Changes to a nanobody against an archaeal Nmd3 N-terminal domain-containing protein

The target is an Nmd3 N-terminal domain-containing protein from a Candidatus Woesearchaeota archaeon, possibly one domain of it.

Target sequence: MKEGIYSNEGYFEAKLQIRPADKKIIDYALSEITKRKNVFIAKEVKLKTGIDFYITSYRFAVSLARNMKRKFGGEIKISRQLYTQHYLTSKLVYRITVLYRVKKQPL

Starting nanobody, numbered sequentially along the chain: QVQLVETGGGLVQPGGSLRLSCTASGFTFKDHILTWYRQAPGKQRELVAVINPDGKDTNYTDSVRGRFTISRDNTKNMVYLQMNSLKPEDTAVYYCNVIWDDSWGQGTQVTVSS

Folding the sequences together gives this model.
């Protein structure tokens, strides 16, 4: 059994946060997810401060963020937060959050 | 202004097929990733399929993989969703979109019922 989160909107393992919502960075992230058949976006949430992608693979989410930093600069923070308790198994279920902060553009 | 018009929905029996079409305008179609979403009654809208600008790479949510095929025609500014082996669980309003935009069309209703 995978160690991810099952919800009404589908299975996911990680939340990738992009701050702020940068069209170029978002397009890159979507293109990379599209190429990887065993990875998908279960849900996206648009915010005033950016966009969150709920991704079905935490390893891919981390790898993608690292590629974004290598390609575009910026900073990454990875954290683990309690999401819920699984009602069938009583197991605690955690959300992996990968924050990518977009590099400030030079003047 | 982004405009999206979905067509091709209807009532179909389980196991049947439908082909959805979406005409898009107000942006440079060939440069963008296109998507299909669906929203069932009382549920949140979910991403179903995605296609890269050149049409070579596609991806799908697990519940439709192997049954649905997204495609695009960049000369006509159209994106399609071929839906085969339809199930009652596929009943929803289907929308096309560009994921970074907040503009939504009217959608097209797909109803799978015996």
């Amino acid at each position: 059994m995978k160690e991810g989160i099952y919800s009404n909107e589908g299975y996911f393992e990680a939340k990738l946060q992009i701050r702020p919502a940068d069209k170029k960075i978002i397009d890159y992230a979507l293109s990379e997810i599209t190429k990887r058949k065993n990875v998908f976006i279960a849900k996206e949430v648009k915010l005033k401060t950016g966009i969150d992608f709920y991704i079905t693979s935490y390893r891919f989410a981390v790898s993608l963020a690292r590629n974004m930093k290598r390609k575009f600069g910026g900073e990454i923070k990875i954290s683990r937060q309690l999401y819920t308790q699984h009602y069938l198994t009583s197991k605690l279920v955690y959300r992996i959050t990968v924050l990518y902060r977009v590099k400030k553009q030079p003047l | 202004q982004v405009q999206l018009v979905e067509t091709g929905g209807g009532l179909v029996q389980p196991g049947g097929s439908l082909r959805l079409s979406c005409t898009a305008s107000g942006f440079t179609f060939k440069d963008h990733i296109l998507t299909w979403y669906r929203q069932a009654p009382g549920k949140q809208r979910e991403l179903v399929a995605v296609i890269n600008p050149d049409g070579k790479d596609t991806n799908y949510t697990d519940s439709v993989r192997g049954r649905f095929t997204i495609s695009r025609d960049n000369t006509k500014n159209m994106v399609y969703l071929q839906m085969n082996s339809l199930k009652p669980e596929d009943t929803a309003v289907y929308y096309c979109n560009v994921i970074w935009d907040d503009s939504w069309g009217q959608g097209t209703q797909v109803t799978v019922s015996s």

Every structure here, and every gain, loss or lack of effect, is computed rather than measured.

1. The first change is Pro53Lys in the nanobody's CDR2, where the proline makes no consistent contact with the target. This design is predicted to bind more tightly and becomes the template. Lys53 forms a salt bridge with Asp27 on a target helix, probably the main gain, since a long cationic side chain can reach a carboxylate that proline cannot use. Nanobody Val50 also picks up target Phe40, and the Thr58 backbone hydrogen-bonds to target Lys37.

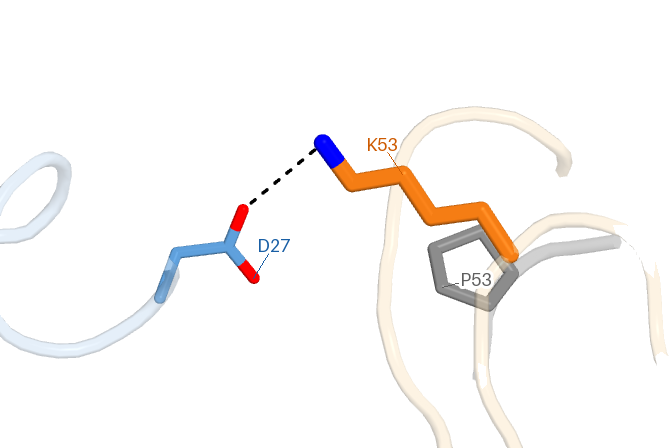
Pro53Lys beside target Asp27, with the old side chain gray, the new one orange and target residues blue, as in all close-ups. Each close-up shows one of several predicted models, with close polar atoms joined by dashes; the discussion ignores those that don't recur across predictions.

2. Asn59Met replaces a CDR2 residue that hydrogen-bonds to the target backbone at Ile33, Arg36 and Val39 and rests against Thr34 and Phe40. The change is computed to be unfavorable. Methionine lies against target Thr34, Phe40 and Ile41, but lacks the amide for those hydrogen bonds, which likely explains the loss. Nearby contacts also shift: nanobody Tyr37 loses target Glu44 and Leu47 loses Phe40, while Asp57 gains Thr34 and Arg65 gains Phe40.

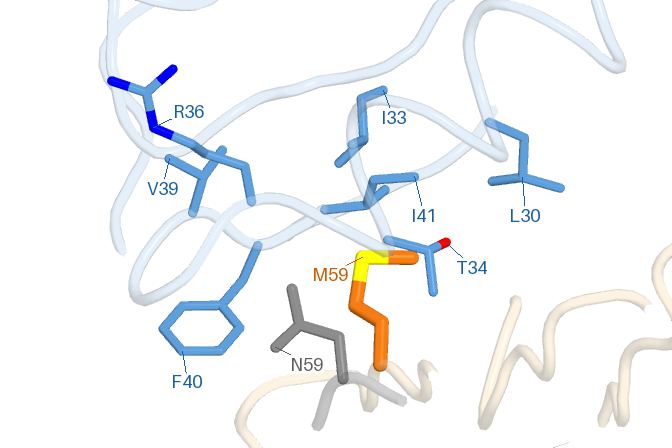
Asn59Met with target Leu30, Ile33, Thr34, Arg36, Val39, Phe40 and Ile41.

3. Next door is Thr58Leu, at a residue whose backbone hydrogen-bonds to target Lys37. The change is predicted to weaken binding greatly, and the complex has no reliable model. Leucine could make the same backbone bond, so the contacts do not explain this result.

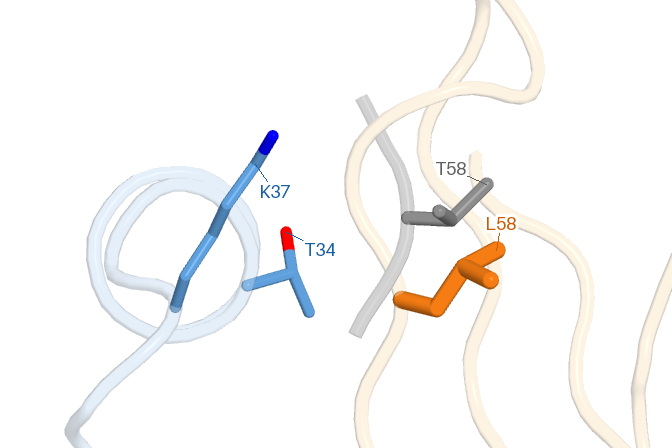
Thr58Leu near target Thr34 and Lys37.

4. Asn59Tyr puts an aromatic ring in place of the amide that binds the target backbone at Ile33, Arg36 and Val39. This design is predicted to bind far more weakly, with no convincing placement on the target. Tyrosine can donate a hydrogen bond, but its hydroxyl probably sits too far out to stand in for the amide.

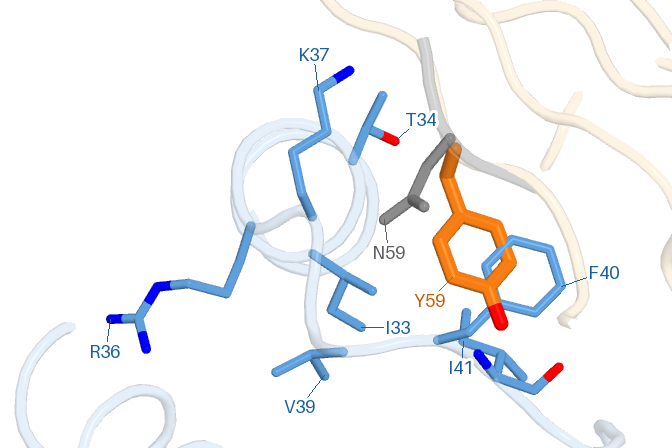
Asn59Tyr overlaid on the template's pose, with target Ile33, Thr34, Arg36, Lys37, Val39, Phe40 and Ile41.

5. In CDR3, Asp102Glu lengthens the side chain that forms a salt bridge with target Lys46. Predicted binding is essentially unchanged, and the template keeps its aspartate. Glu102 only grazes Lys46, which suggests that this particular salt bridge contributes little.

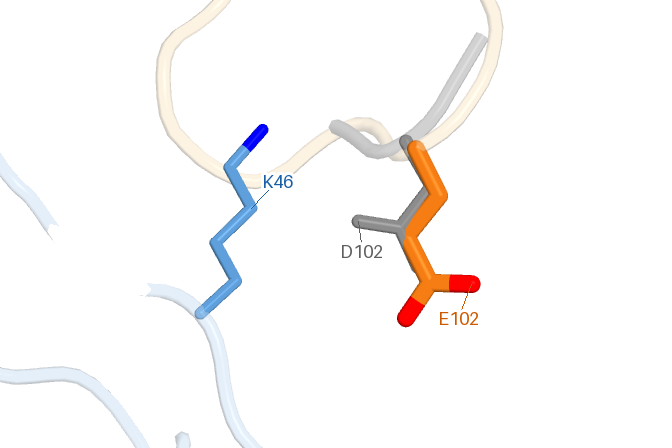
Asp102Glu beside target Lys46.

6. Asn52Glu changes a CDR2 residue lying against Ser31 and Thr34 of the target helix. It is computed to be strongly unfavorable, and the nanobody's position becomes uncertain. A longer, charged side chain may be hard to accommodate so close to the helix, where it would give up some of its hydration.

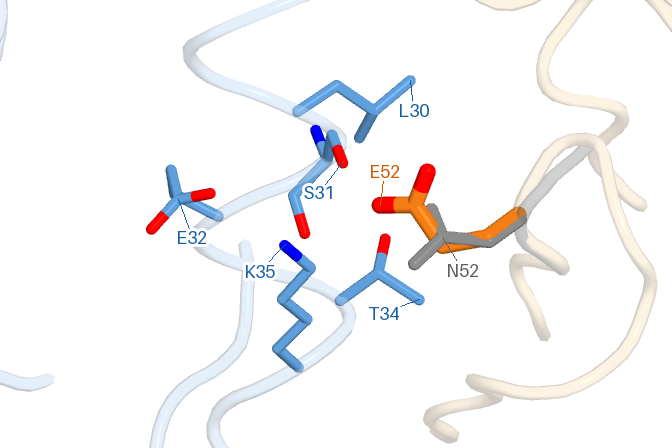
Asn52Glu overlaid on the template's pose, with target Leu30, Ser31, Glu32, Thr34 and Lys35.

7. Ile99Arg alters the CDR3 residue that sits against target Leu30, Glu44 and Phe53 and makes a backbone hydrogen bond to Lys46. Much weaker binding is predicted, without a trustworthy model of the complex. Although Glu44 offers a possible charge partner, the leucine and phenylalanine form a nonpolar patch that likely suits isoleucine much better than a guanidinium group.

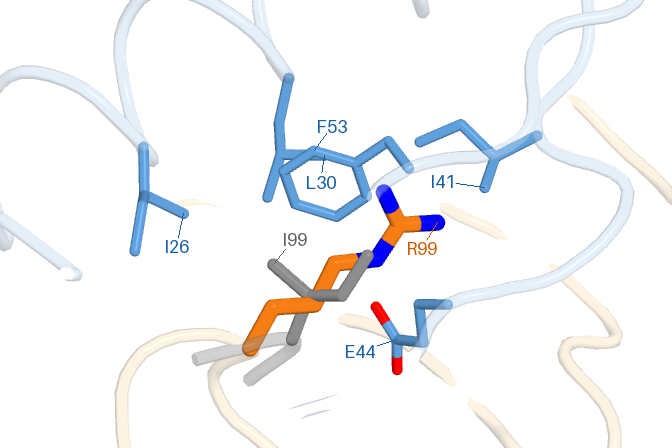
Ile99Arg with target Ile26, Leu30, Ile41, Glu44 and Phe53.

8. With Asn59Trp, an indole replaces the asparagine that bonds to the target backbone and touches Thr34 and Phe40. The change is predicted to weaken binding severely, and no dependable binding mode emerges. As with methionine and tyrosine, the likely problem is the missing amide, here perhaps compounded by bulk.

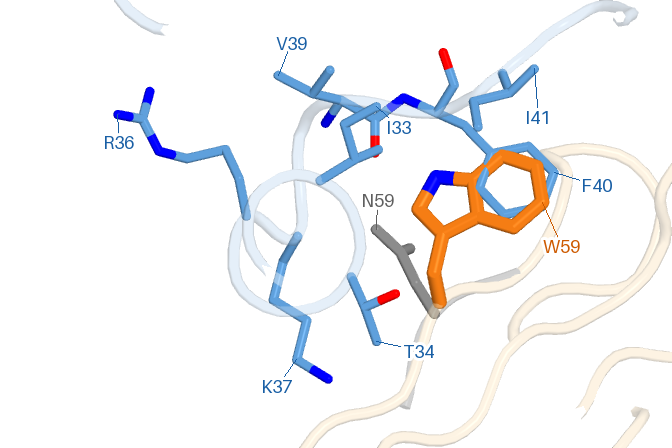
Asn59Trp overlaid on the template's pose, with target Ile33, Thr34, Arg36, Lys37, Val39, Phe40 and Ile41.

9. Lys53Asn exchanges the salt-bridge partner of target Asp27 for a short, neutral residue. The computed effect is very unfavorable, and the nanobody cannot be placed with confidence. Losing the charge pair probably contributes. It may not be the whole story, however, because the starting design forms an interface with proline here and no such bridge.

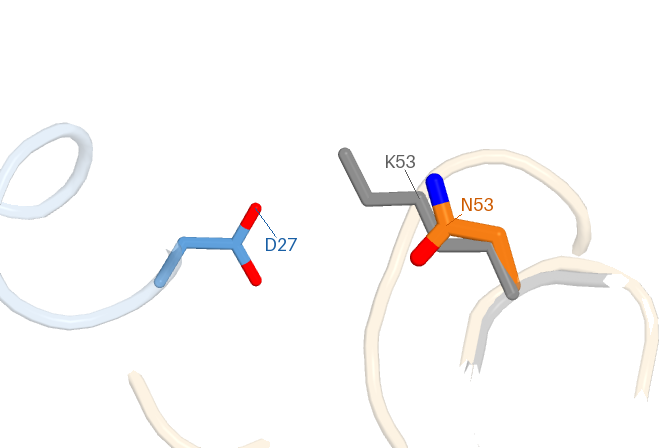
Lys53Asn overlaid on the template's pose, with target Asp27.

10. Asn52Ala trims the side chain that meets target Ser31 and Thr34 to a methyl group. The change is computed to be roughly neutral and is not carried forward. Ala52 just brushes Thr34. Together with the glutamate result, this suggests that the asparagine's contacts are dispensable, but that extra length or negative charge is poorly tolerated.

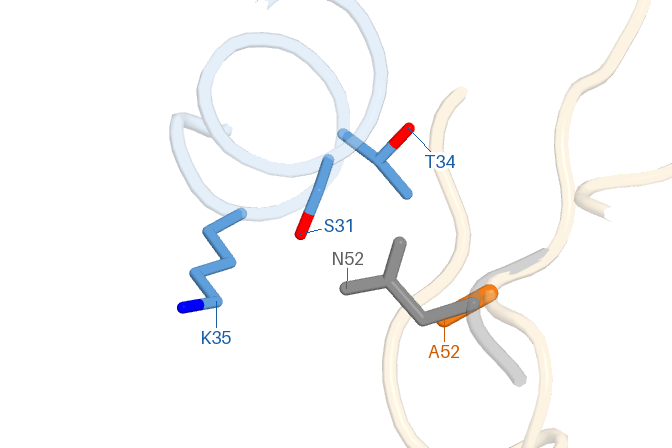
Asn52Ala near target Ser31, Thr34 and Lys35.

11. Val50Trp enlarges a CDR2 residue in contact with target Thr34 and Phe40. This design is predicted to bind much more weakly, and its docked arrangement is unreliable. Valine presumably already fills the space between the two proteins, leaving too little room for an indole.

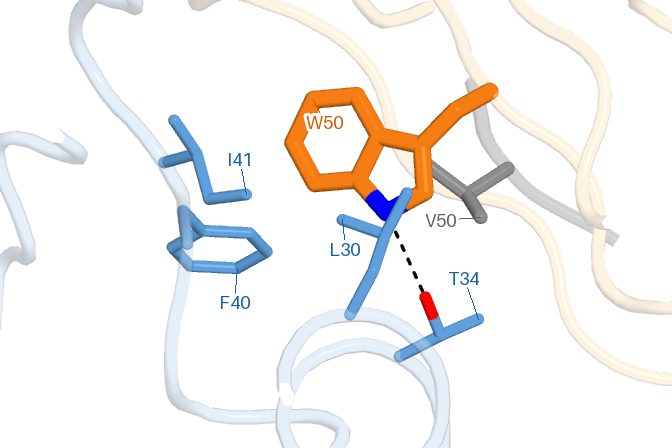
Val50Trp with target Leu30, Thr34, Phe40 and Ile41.

12. Back in CDR3, Asp101Leu changes a residue that contacts the target through a backbone hydrogen bond to Lys46. The change is predicted to strengthen binding, so it joins Lys53 in the template. Leu101 keeps that bond and adds no new contact, leaving the gain without a direct explanation. Leucine may favor a suitable loop conformation, or it may help to remove a carboxylate that has no partner on the target.

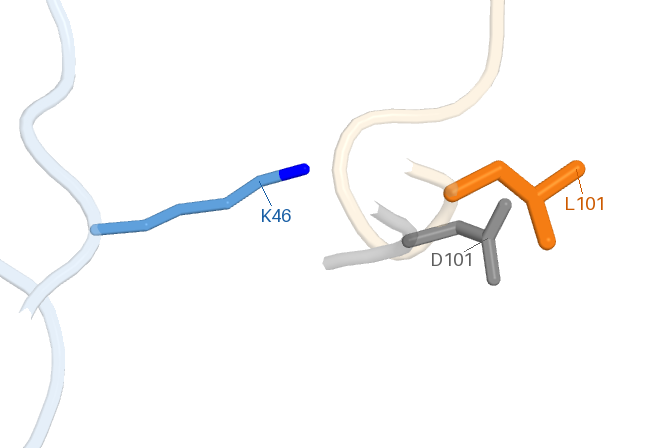
Asp101Leu beside target Lys46.

13. Thr58Leu is now made in the Leu101 template, where the threonine only lightly touches target Thr34. The result is computed to be unfavorable, though less so than before. This time the complex can be modelled, and the Leu58 backbone hydrogen-bonds to target Lys37, so the contacts again do not account for the loss. Threonine's branched side chain may better support the local nanobody conformation.

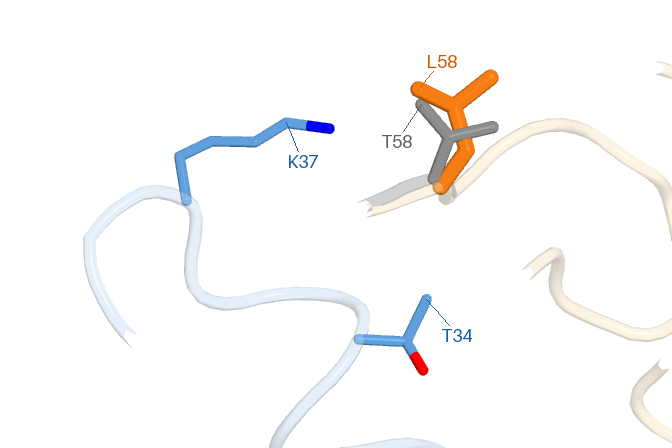
Thr58Leu in the Leu101 template, near target Thr34 and Lys37.

14. Asn59Tyr is also made in this template, in which the asparagine still bonds to the backbone of target Ile33, Arg36 and Val39. Once more the design is predicted to bind far more weakly and has no well-defined position. The gain in CDR3 apparently cannot compensate for losing this amide.

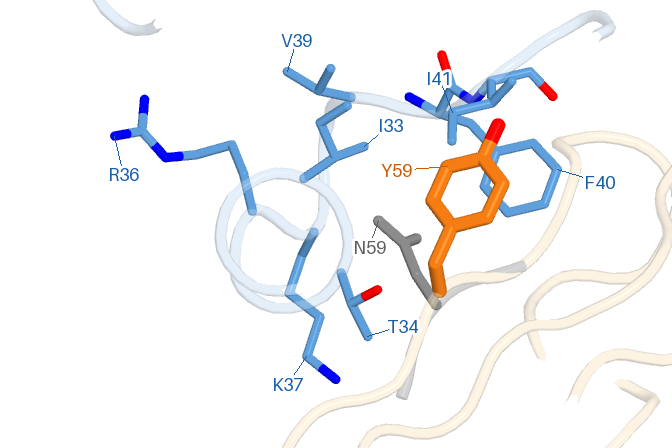
Asn59Tyr overlaid on the Leu101 template's pose, with target Ile33, Thr34, Arg36, Lys37, Val39, Phe40 and Ile41.

15. In CDR1, Ile33Phe changes the nanobody residue resting on target Leu30 and Ser31. Tighter binding is predicted, and this design becomes the template. Phe33 keeps both contacts and extends to Asp27, so the ring probably helps by covering more of the helix face. The backbone of nanobody Asp31 also gains a hydrogen bond to target Lys23. The gain comes even though Val50 loses target Phe40, and Ile99 and Leu101 lose their backbone bonds to Lys46.

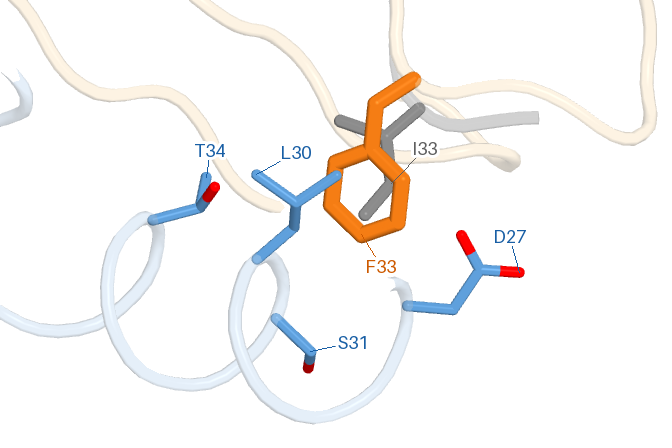
Ile33Phe with target Asp27, Leu30, Ser31 and Thr34.

16. Asn59Ile places a branched hydrocarbon where asparagine bonds to the target backbone and lies against Thr34 and Phe40. The change is computed to be highly unfavorable, with no credible model of the bound state. Isoleucine is fairly close to asparagine in size, which points to missing hydrogen bonds more than to bulk.

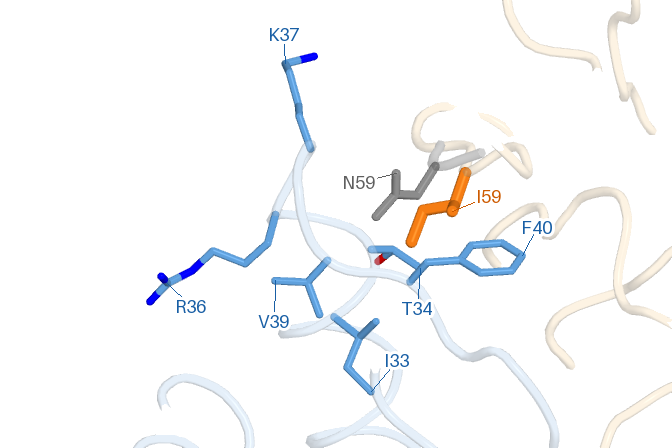
Asn59Ile with target Ile33, Thr34, Arg36, Lys37, Val39 and Phe40.

17. Asn59Val substitutes a smaller branched residue for the same partner of target Ile33, Arg36 and Val39. It is predicted to weaken binding sharply, and the binding mode is again unresolved. Small, flexible and aromatic replacements all lose here, so the common cause is probably the absence of an amide matched to the target backbone.

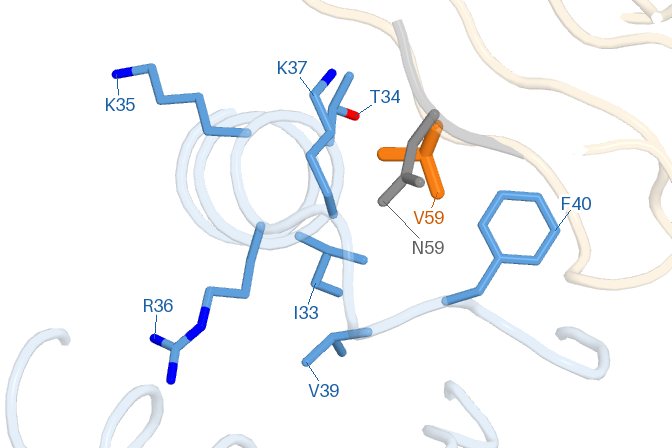
Asn59Val overlaid on the template's pose, with target Ile33, Thr34, Lys35, Arg36, Lys37, Val39 and Phe40.

The best design overall is design 15, which carries Ile33Phe, Pro53Lys and Asp101Leu. It is predicted to bind much more tightly than the starting nanobody, and its interface is modelled with confidence.

Final sequence: QVQLVETGGGLVQPGGSLRLSCTASGFTFKDHFLTWYRQAPGKQRELVAVINKDGKDTNYTDSVRGRFTISRDNTKNMVYLQMNSLKPEDTAVYYCNVIWLDSWGQGTQVTVSS

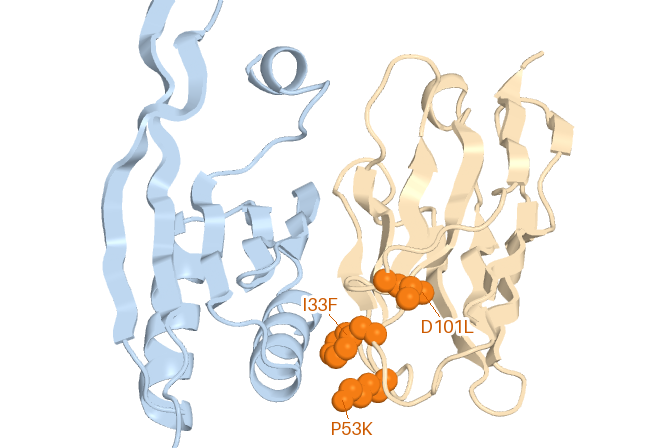
The whole final complex, with the target pale blue, the nanobody pale orange and the side chains that differ from the start as orange spheres.

Against this target, the predictions favor a binder that covers the helix face from Lys23 to Lys35 and holds the loop that follows. Nanobody Asn59 appears to be the anchor, with its amide bonded to the target backbone. Along the helix, they favor phenylalanine at nanobody position 33, compact valine at 50, and lysine at 53 to pair with target Asp27, even though it also lies near the like-charged target Lys23. In CDR3, they favor nonpolar Ile99 against target Leu30 and Phe53, and leucine over aspartate at 101.

Other nanobody contacts persist but are not tested by any change. Trp100 lies against target Ala21, Lys23 and Ile26, with its backbone bonded to Lys46. In the framework, Tyr37 bonds to target Glu44, Leu47 and Thr61 rest on Phe40, and Arg65 bonds to the Lys37 backbone.

Alanine at nanobody position 52 and glutamate at 102 appear tolerated, without benefit. The predictions argue against hydrophobic or aromatic replacements for Asn59, tryptophan at 50, glutamate at 52, asparagine at 53, leucine at 58 and arginine at 99.